Client: The target is a HEPN domain-containing protein from Actinomycetes.

Target sequence: MTWEQGQATIEQLLHRGELETVTAQPEFAERSSELCETHIVAARMIVGEDPVGALALAYDAARKVFTSLLLAQGIRPTRSGGHIAVTEAASAQLDPPNRIGRQVDRPRRARNDNEYPSVDTPSATADDARDAIAVAQEAVRAARLVLPHLTPF

Starting minibinder: MSDETKEEKARAFFRENRGAIKLLFRMFFPDEAAAFGDDDDDDEDEYFSSPKFRELLYRLLSSQMRREAEQ

Backbone model:
């Protein structure tokens, strides 16, 4: 199967030197996706007490899943590309509005000093964290289903 | 395995992995998937009427059954 979504964006990132071609490593990608499940379990355990921490764990799991999918296709971020290139590639390949790519960026932008959730009521941050955990779980499950079918880019 | 039994397994597999399989359908067949909304109550029969969706789903199911047999 050919991964058609986001091809132009990945080609652009490769051209700019933000991604690079390497030997595909599907076995490492499978191990990395298993470790991402550990992050999701941890996020679920703490979401009631620390929704910001749970959100960060869910985002980290999603980012690692996408890095694993790229690596299974023989692509990895360069130093100049870093986490931003991984996020951009993942968003282009998945293209869901308000999906994993957007949620990976949210904590970085929401850290202005003015807004903290109330302790006395469930906050939008707790619901956001539960949504991010669900999306990360879906991404990990999708990655584990598709990894045997991925070919080098 | 009969065609009816394979269809029942495929539908159960889709229900069990609904979000993940819908995500993969958009990734591999974006033009076909565009006809399906992001609605939470999508009609299962509508998905199974798509030849591209069935191709994806049966390939994933066969791969999953093979992996389970090796464990």
């Amino acid at each position: 199967m050919t991964w058609e979504q986001g091809q132009a964006t990945i080609e652009q990132l490769l051209h700019r030197g933000e991604l690079e071609t390497v030997t595909a490593q599907p076995e490492f990608a499978e191990r990395s996706s298993e470790l991402c499940e550990t992050h999701i379990v941890a996020a679920r355990m703490i979401v009631g007490e620390d929704p910001v921490g749970a959100l960060a764990l869910a985002y980290d799991a999603a980012r690692k899943v996408f890095t694993s999918l790229l690596l299974a296709q023989g692509i990895r971020p360069t130093r100049s590309g870093g986490h931003i290139a991984v996020t951009e590639a993942a968003s282009a390949q998945l293209d869901p509005p308000n999906r994993i790519g957007r949620q990976v960026d949210r904590p970085r932008r929401a850290r202005n000093d003015n807004e903290y959730p109330s302790v006395d009521t469930p906050s939008a941050t707790a619901d956001d964290a539960r949504d991010a955990i669900a999306v990360a779980q879906e991404a990990v499950r999708a990655a584990r289903l598709v990894l045997p079918h991925l070919t080098p880019f | 395995m009969s065609d009816e039994t394979k269809e029942e397994k495929a539908r159960a597999f889709f229900r069990e992995n609904r979000g993940a399989i819908k995500l993969l359908f958009r990734m591999f067949f974006p033009d076909e998937a565009a006809a399906f909304g992001d609605d939470d109550d999508d009609d299962e029969d509508e998905y199974f009427s798509s030849p591209k969706f069935r191709e994806l789903l049966y390939r994933l199911l066969s791969s999953q059954m093979r992996r389970e047999a090796e464990q």

Consultant: Every effect comes from comparing predicted complexes, so structures and outcomes alike are computed rather than measured.

Client: Is a binder mutant with glutamine 64 to glutamate and glutamate 70 to alanine likely to gain or lose affinity?

Consultant: It is likely to gain, and both substitutions are kept. The starting design has no reliable placement on the target. Now binder Glu64 grazes target Leu145, while Ala70 makes no lasting contact. So little contact doesn't explain the gain.

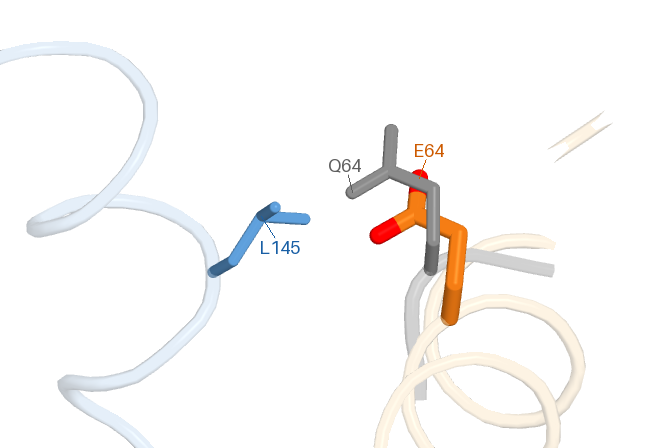
Glutamine 64 to glutamate near target Leu145, with the old side chain gray, the new one orange and the target's residues blue. These views use one predicted model apiece and draw its polar contacts as dashes; the discussion ignores those that don't recur across predictions.

Client: Does leucine 56 to phenylalanine sacrifice binding strength?

Consultant: Yes, predicted strength falls below that of the best design so far. Leu56, in the binder's fourth helix, rests against target Met1, and the mutant has no dependable placement. A rigid ring may fit these surroundings less well, so leucine stays.

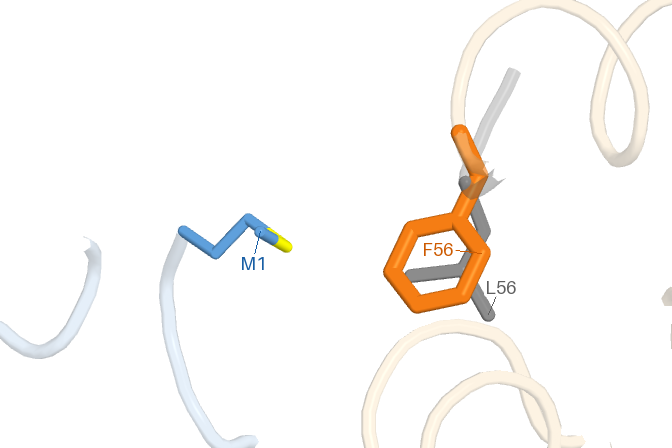
Leucine 56 to phenylalanine beside target Met1.

Client: Do phenylalanine 13 to glutamine and alanine 20 to glutamine undermine the best design so far?

Consultant: Yes, severely, in the prediction. In the binder's first helix, Phe13 lies against target Leu145, and Ala20 against target Arg141 and Ala142. The mutant no longer docks convincingly. Glutamine could remove hydrophobic contact at 13, crowd position 20, or both.

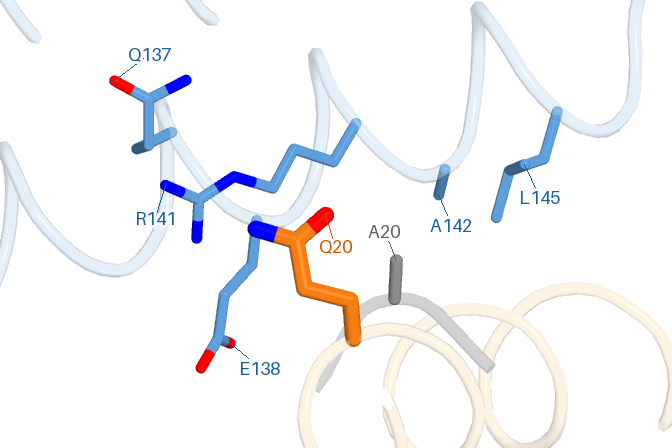
Alanine 20 to glutamine, overlaid on the earlier pose, near target Glu138, Arg141 and Ala142.

Client: Leucine 24 to tyrosine would impair recognition of the target. True?

Consultant: True, predicted recognition suffers. Binder Leu24 sits on a nonpolar helical patch of target Ala142, Leu145 and Val146. With tyrosine, the binder's placement becomes uncertain, suggesting that a larger ring with a polar hydroxyl suits this patch poorly.

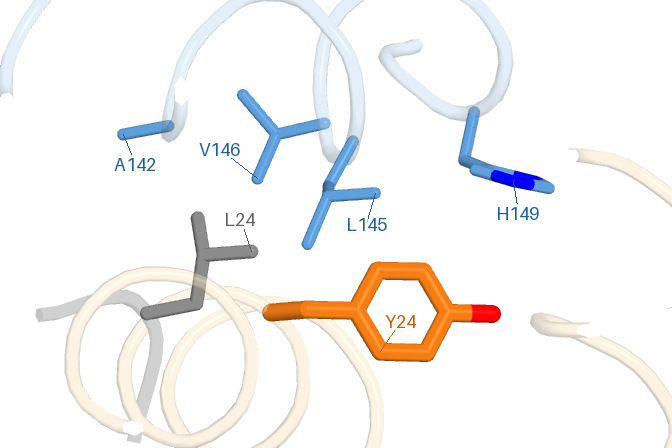
Leucine 24 to tyrosine near target Ala142, Leu145, Val146 and His149.

Client: So if I introduce leucine 24 to arginine and serine 63 to glycine, does binding go down?

Consultant: Yes, modelled binding drops sharply, and no clear arrangement remains. Binder Ser63 only brushes target Pro148 and His149, whereas Leu24 covers that nonpolar patch. Burying a charge there is the likelier cause, though the substitutions aren't separated.

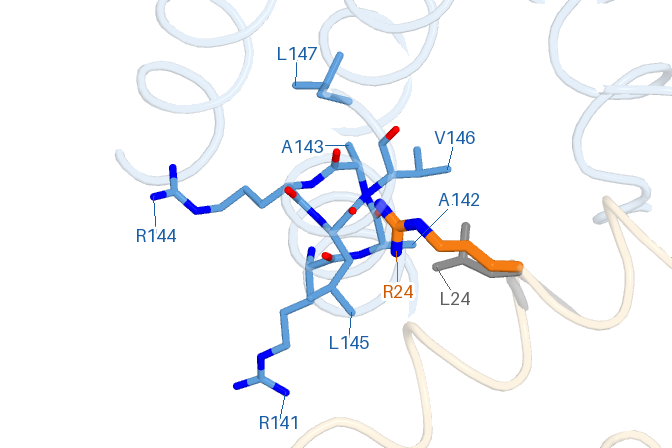
Leucine 24 to arginine, overlaid on the earlier pose, beside target residues Arg141 through Leu147.

Client: Suppose leucine 56 to tyrosine were present. Would this be a poorer binder?

Consultant: Yes, it is predicted to be far poorer. Binder Leu56's contact with target Met1 gives way to an uncertain placement. Tyrosine fares worse than phenylalanine in the same design, perhaps because its hydroxyl is costly to bury.

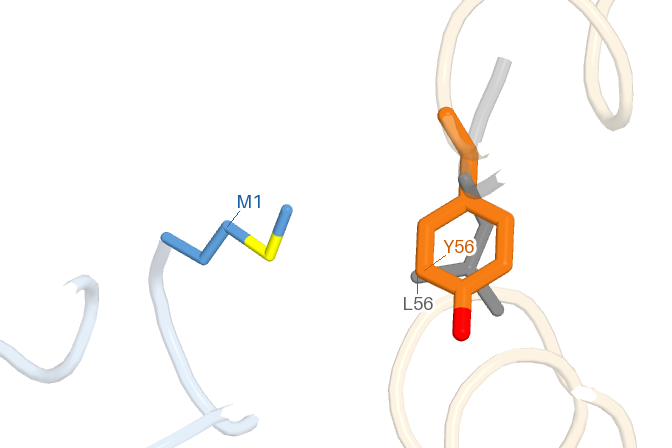
Leucine 56 to tyrosine beside target Met1.

Client: Is affinity likely to rise or fall with leucine 24 to methionine and serine 63 to tyrosine?

Consultant: It is likely to fall, and the mutant finds no settled position. Methionine is nonpolar but may match target Ala142, Leu145 and Val146 less snugly than branched leucine. Tyrosine could also crowd target Pro148 and His149, which serine only skims.

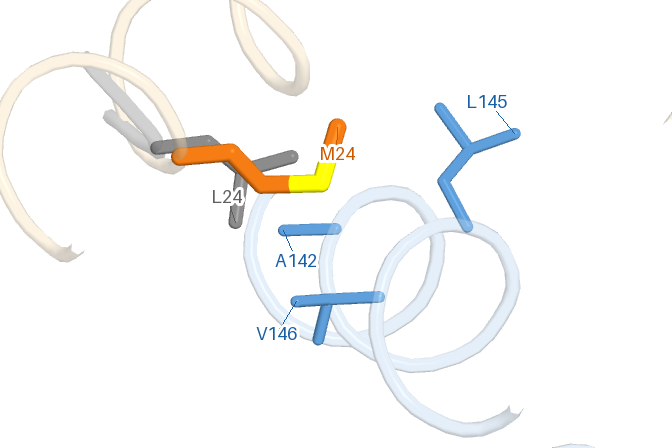
Leucine 24 to methionine near target Ala142, Leu145 and Val146.

Client: Does combining alanine 20 to serine, leucine 23 to phenylalanine and phenylalanine 28 to methionine cost binding strength?

Consultant: Yes, the predicted cost is large. Binder Phe28 nestles against target Met1, Thr2, Trp3 and Val146, Leu23 lightly touches target Leu94, Ala139 and Ala142, and Ala20 meets target Arg141 and Ala142. The mutant has no reliable fit. Losing the ring at 28 is a plausible cause, as are added bulk at 23 and polarity at 20.

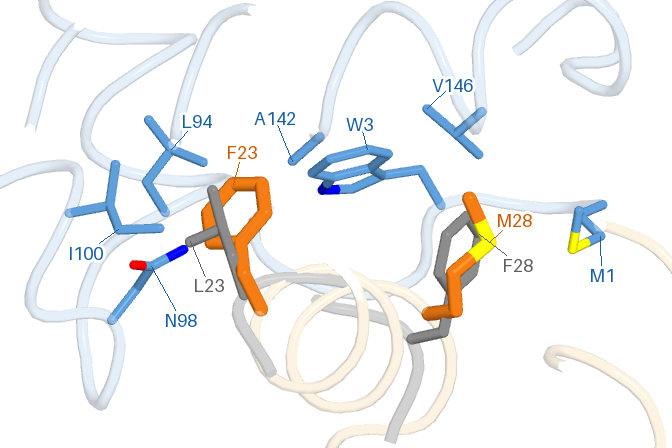
Phenylalanine 28 to methionine and leucine 23 to phenylalanine near target Met1, Trp3, Leu94, Ala142 and Val146.

Client: Do alanine 20 to methionine and arginine 59 to isoleucine undermine what already works?

Consultant: Yes, computed binding is much weaker. Binder Arg59 leans on target Met1 and His149, and the mutant can't be placed with confidence. Methionine may be too long for alanine's spot against target Arg141 and Ala142, but isoleucine could share the blame.

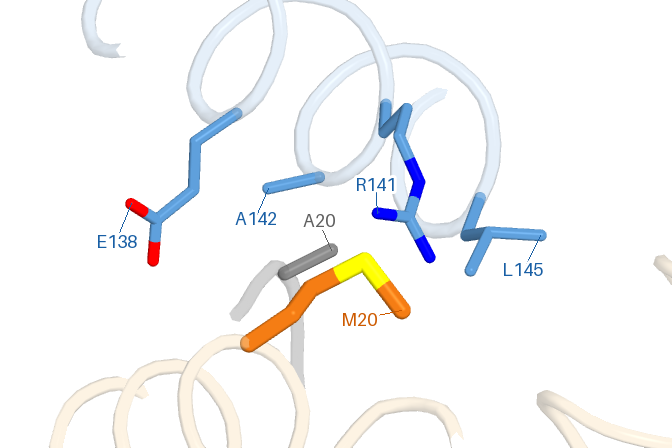
Alanine 20 to methionine near target Glu138, Arg141, Ala142 and Leu145.

Client: Alanine 20 to valine with arginine 59 to alanine would impair recognition. True?

Consultant: Not true. Predicted recognition improves, and both are carried forward. Binder Val20 keeps target Arg141 and Ala142 and adds Glu138. Binder Ala59 gives up arginine's packing, but its backbone hydrogen-bonds to target His149. Compact valine may fill space that longer side chains overfill, although neither substitution can take sole credit.

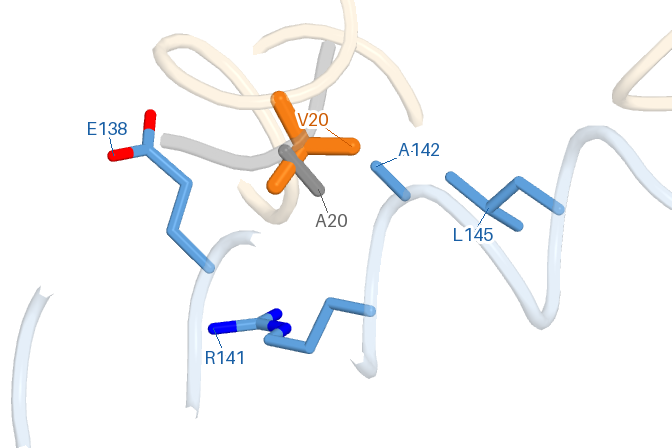
Alanine 20 to valine near target Glu138, Arg141, Ala142 and Leu145.

Client: If I introduce phenylalanine 13 to leucine, valine 20 to methionine and arginine 26 to glycine, does binding go down?

Consultant: Yes, it is expected to drop steeply, with no convincing docking. The mutant shrinks the side chain on target Leu145, again puts methionine at 20, and removes an arginine that grazes target Gln5 and Pro96. Glycine may also loosen the binder's first helix.

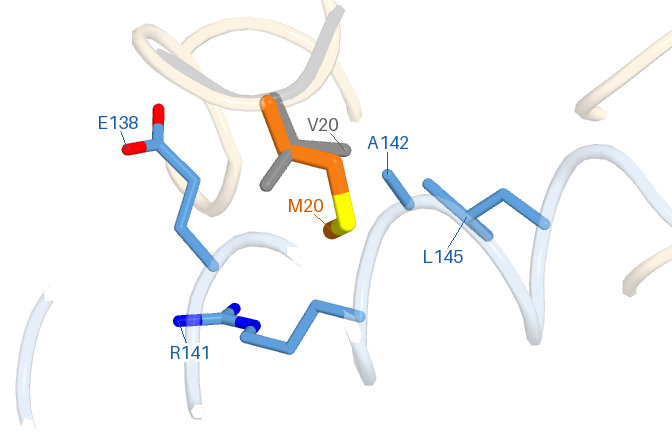
Valine 20 to methionine, overlaid on the earlier pose, near target Glu138, Arg141, Ala142 and Leu145.

Client: Suppose it had lysine 6 to arginine, alanine 59 to threonine and serine 63 to glycine. Would it bind more poorly?

Consultant: No, it is predicted to bind better and becomes the best design so far. Binder Thr59 packs against target Met1 and His149, while Gly63 gives up serine's hydrogen bond to that histidine. Position 6 has no steady contact either way. Elsewhere, binder Glu64 settles onto target Leu145, and binder Phe29 leaves target Met1. The new packing may outweigh the lost contacts.

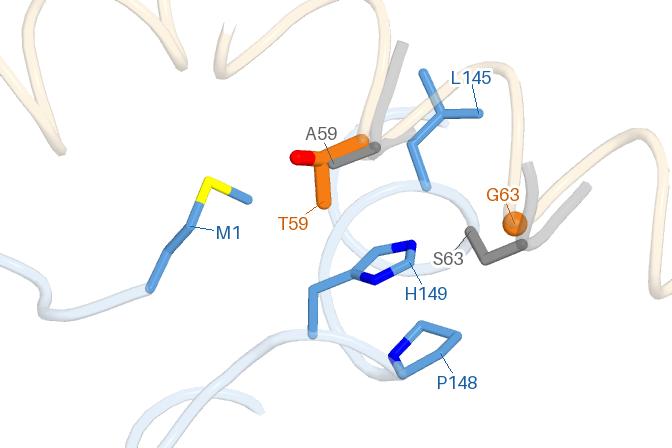
Alanine 59 to threonine and serine 63 to glycine near target Met1, Leu145, Pro148 and His149.

Client: Would phenylalanine 13 to glutamine with phenylalanine 28 to methionine gain or lose affinity?

Consultant: It is likely to lose a great deal. Binder Phe13 covers target Leu145, and Phe28 fits among target Met1, Thr2, Trp3, Val146 and Leu150. Without the two rings no clear placement emerges, suggesting that at least one is an important hydrophobic anchor.

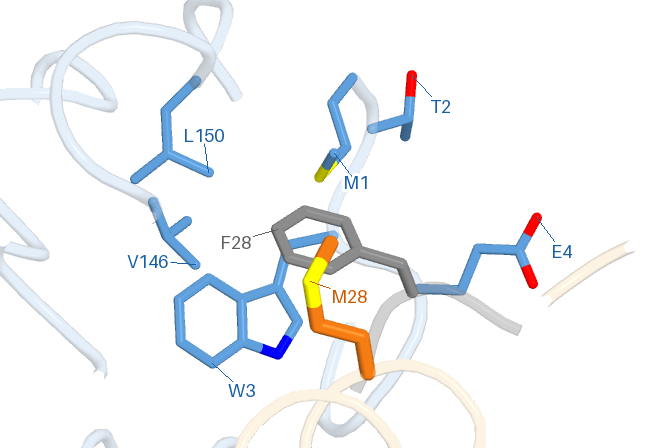
Phenylalanine 28 to methionine near target Met1, Thr2, Trp3, Val146 and Leu150.

Client: Do arginine 26 to lysine and methionine 27 to phenylalanine sacrifice strength?

Consultant: Yes, predicted strength falls heavily. Binder Arg26 now forms a salt bridge with target Asp95. Binder Met27 lies against target Trp3, Gln5 and Leu94, with backbone-to-backbone hydrogen bonds to Glu4 and Gln5. The mutant's docking is uncertain. Lysine keeps the charge but changes the geometry, and a rigid ring may not fit where methionine bends.

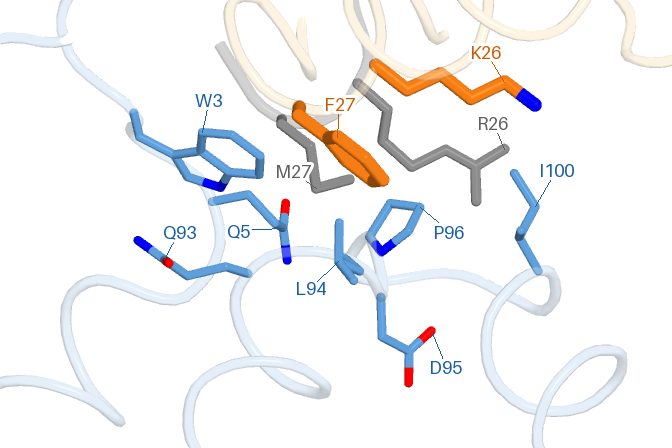
Methionine 27 to phenylalanine and arginine 26 to lysine near target Trp3, Gln5, Leu94 and Asp95.

Client: Do methionine 27 to arginine and proline 30 to threonine undermine the best design so far?

Consultant: Yes, modelled binding is far worse. Yet binder Arg27 keeps methionine's contacts and adds hydrogen bonds to the target backbone at Gln93, Leu94 and Pro96. Binder Thr30 replaces proline's packing on target Glu4 with a backbone hydrogen bond. These contacts don't explain the loss, though burying a charge or losing proline's rigidity might.

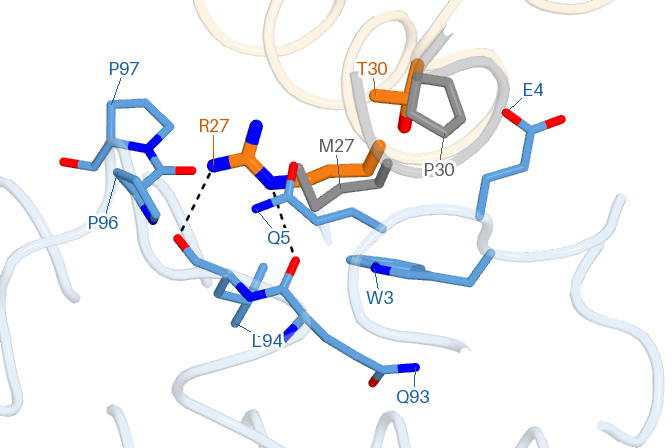
Methionine 27 to arginine and proline 30 to threonine near target Trp3, Glu4, Gln5, Gln93, Leu94 and Pro96.

Client: In the best design so far, leucine 56 to phenylalanine would impair recognition. True?

Consultant: Not true. Predicted recognition improves, and the substitution is kept. Binder Phe56 rests on target Met1, as leucine does. Binder Leu24 regains packing against target Ala142 and Leu145, while Val20 loses target Arg141. The same substitution hurts the earlier design, so the intervening changes, perhaps at nearby position 59, may make room for the ring.

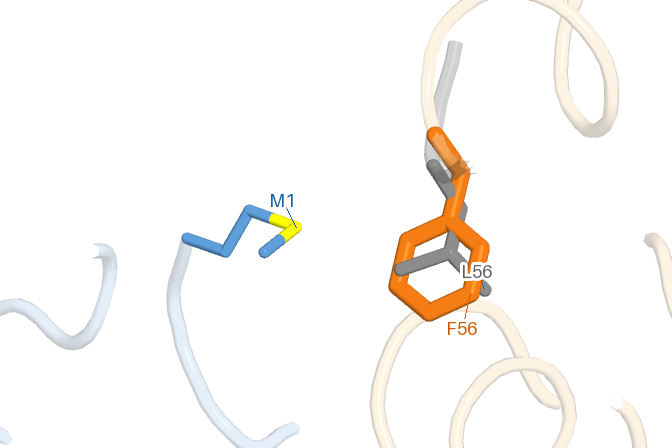
Leucine 56 to phenylalanine beside target Met1.

Client: Which design is best overall?

Consultant: That mutant, which is predicted to bind far better than the start and has a confidently modelled interface. It carries Arg6, Val20, Phe56, Thr59, Gly63, Glu64 and Ala70.

Final sequence: MSDETREEKARAFFRENRGVIKLLFRMFFPDEAAAFGDDDDDDEDEYFSSPKFREFLYTLLSGEMRREAAQ

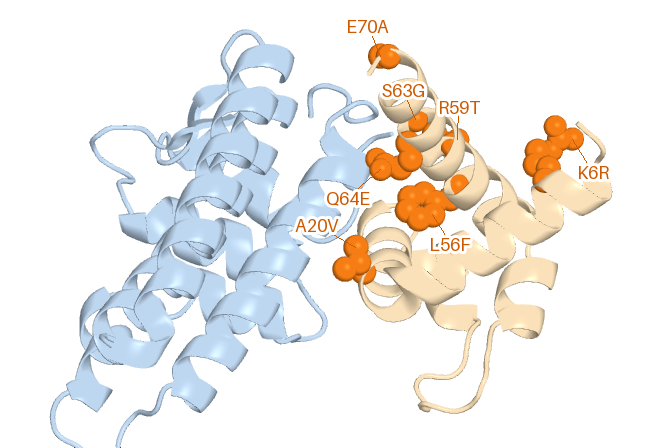
The final complex, with the target pale blue, the binder pale orange and side chains that differ from the start as orange spheres.

Client: What does this target want from a binder?

Consultant: The predictions favor a largely nonpolar face on the binder's first helix. Aromatic Phe13, compact Val20 and branched Leu24 cover the target helix around Ala142, Leu145 and Val146. Flexible Met27 and aromatic Phe28 engage the target's N-terminus around Trp3, with Met27 also pairing backbones.

On the binder's fourth helix, Phe56 meets target Met1 and small Thr59 meets target His149. Polar contacts complete the fit: binder Glu64 forms salt bridges with target Arg141 and Arg144, and binder Asn17 hydrogen-bonds to that same Arg141.

The predictions disfavor tyrosine at 24 or 56. Less certainly, because those substitutions come in combinations, they disfavor long or polar side chains at 20, arginine or methionine at 24, arginine or a ring at 27, and losing the rings at 13 and 28. They favor phenylalanine at 56 only in the later design, so a rejected substitution can deserve another look once its neighbors change.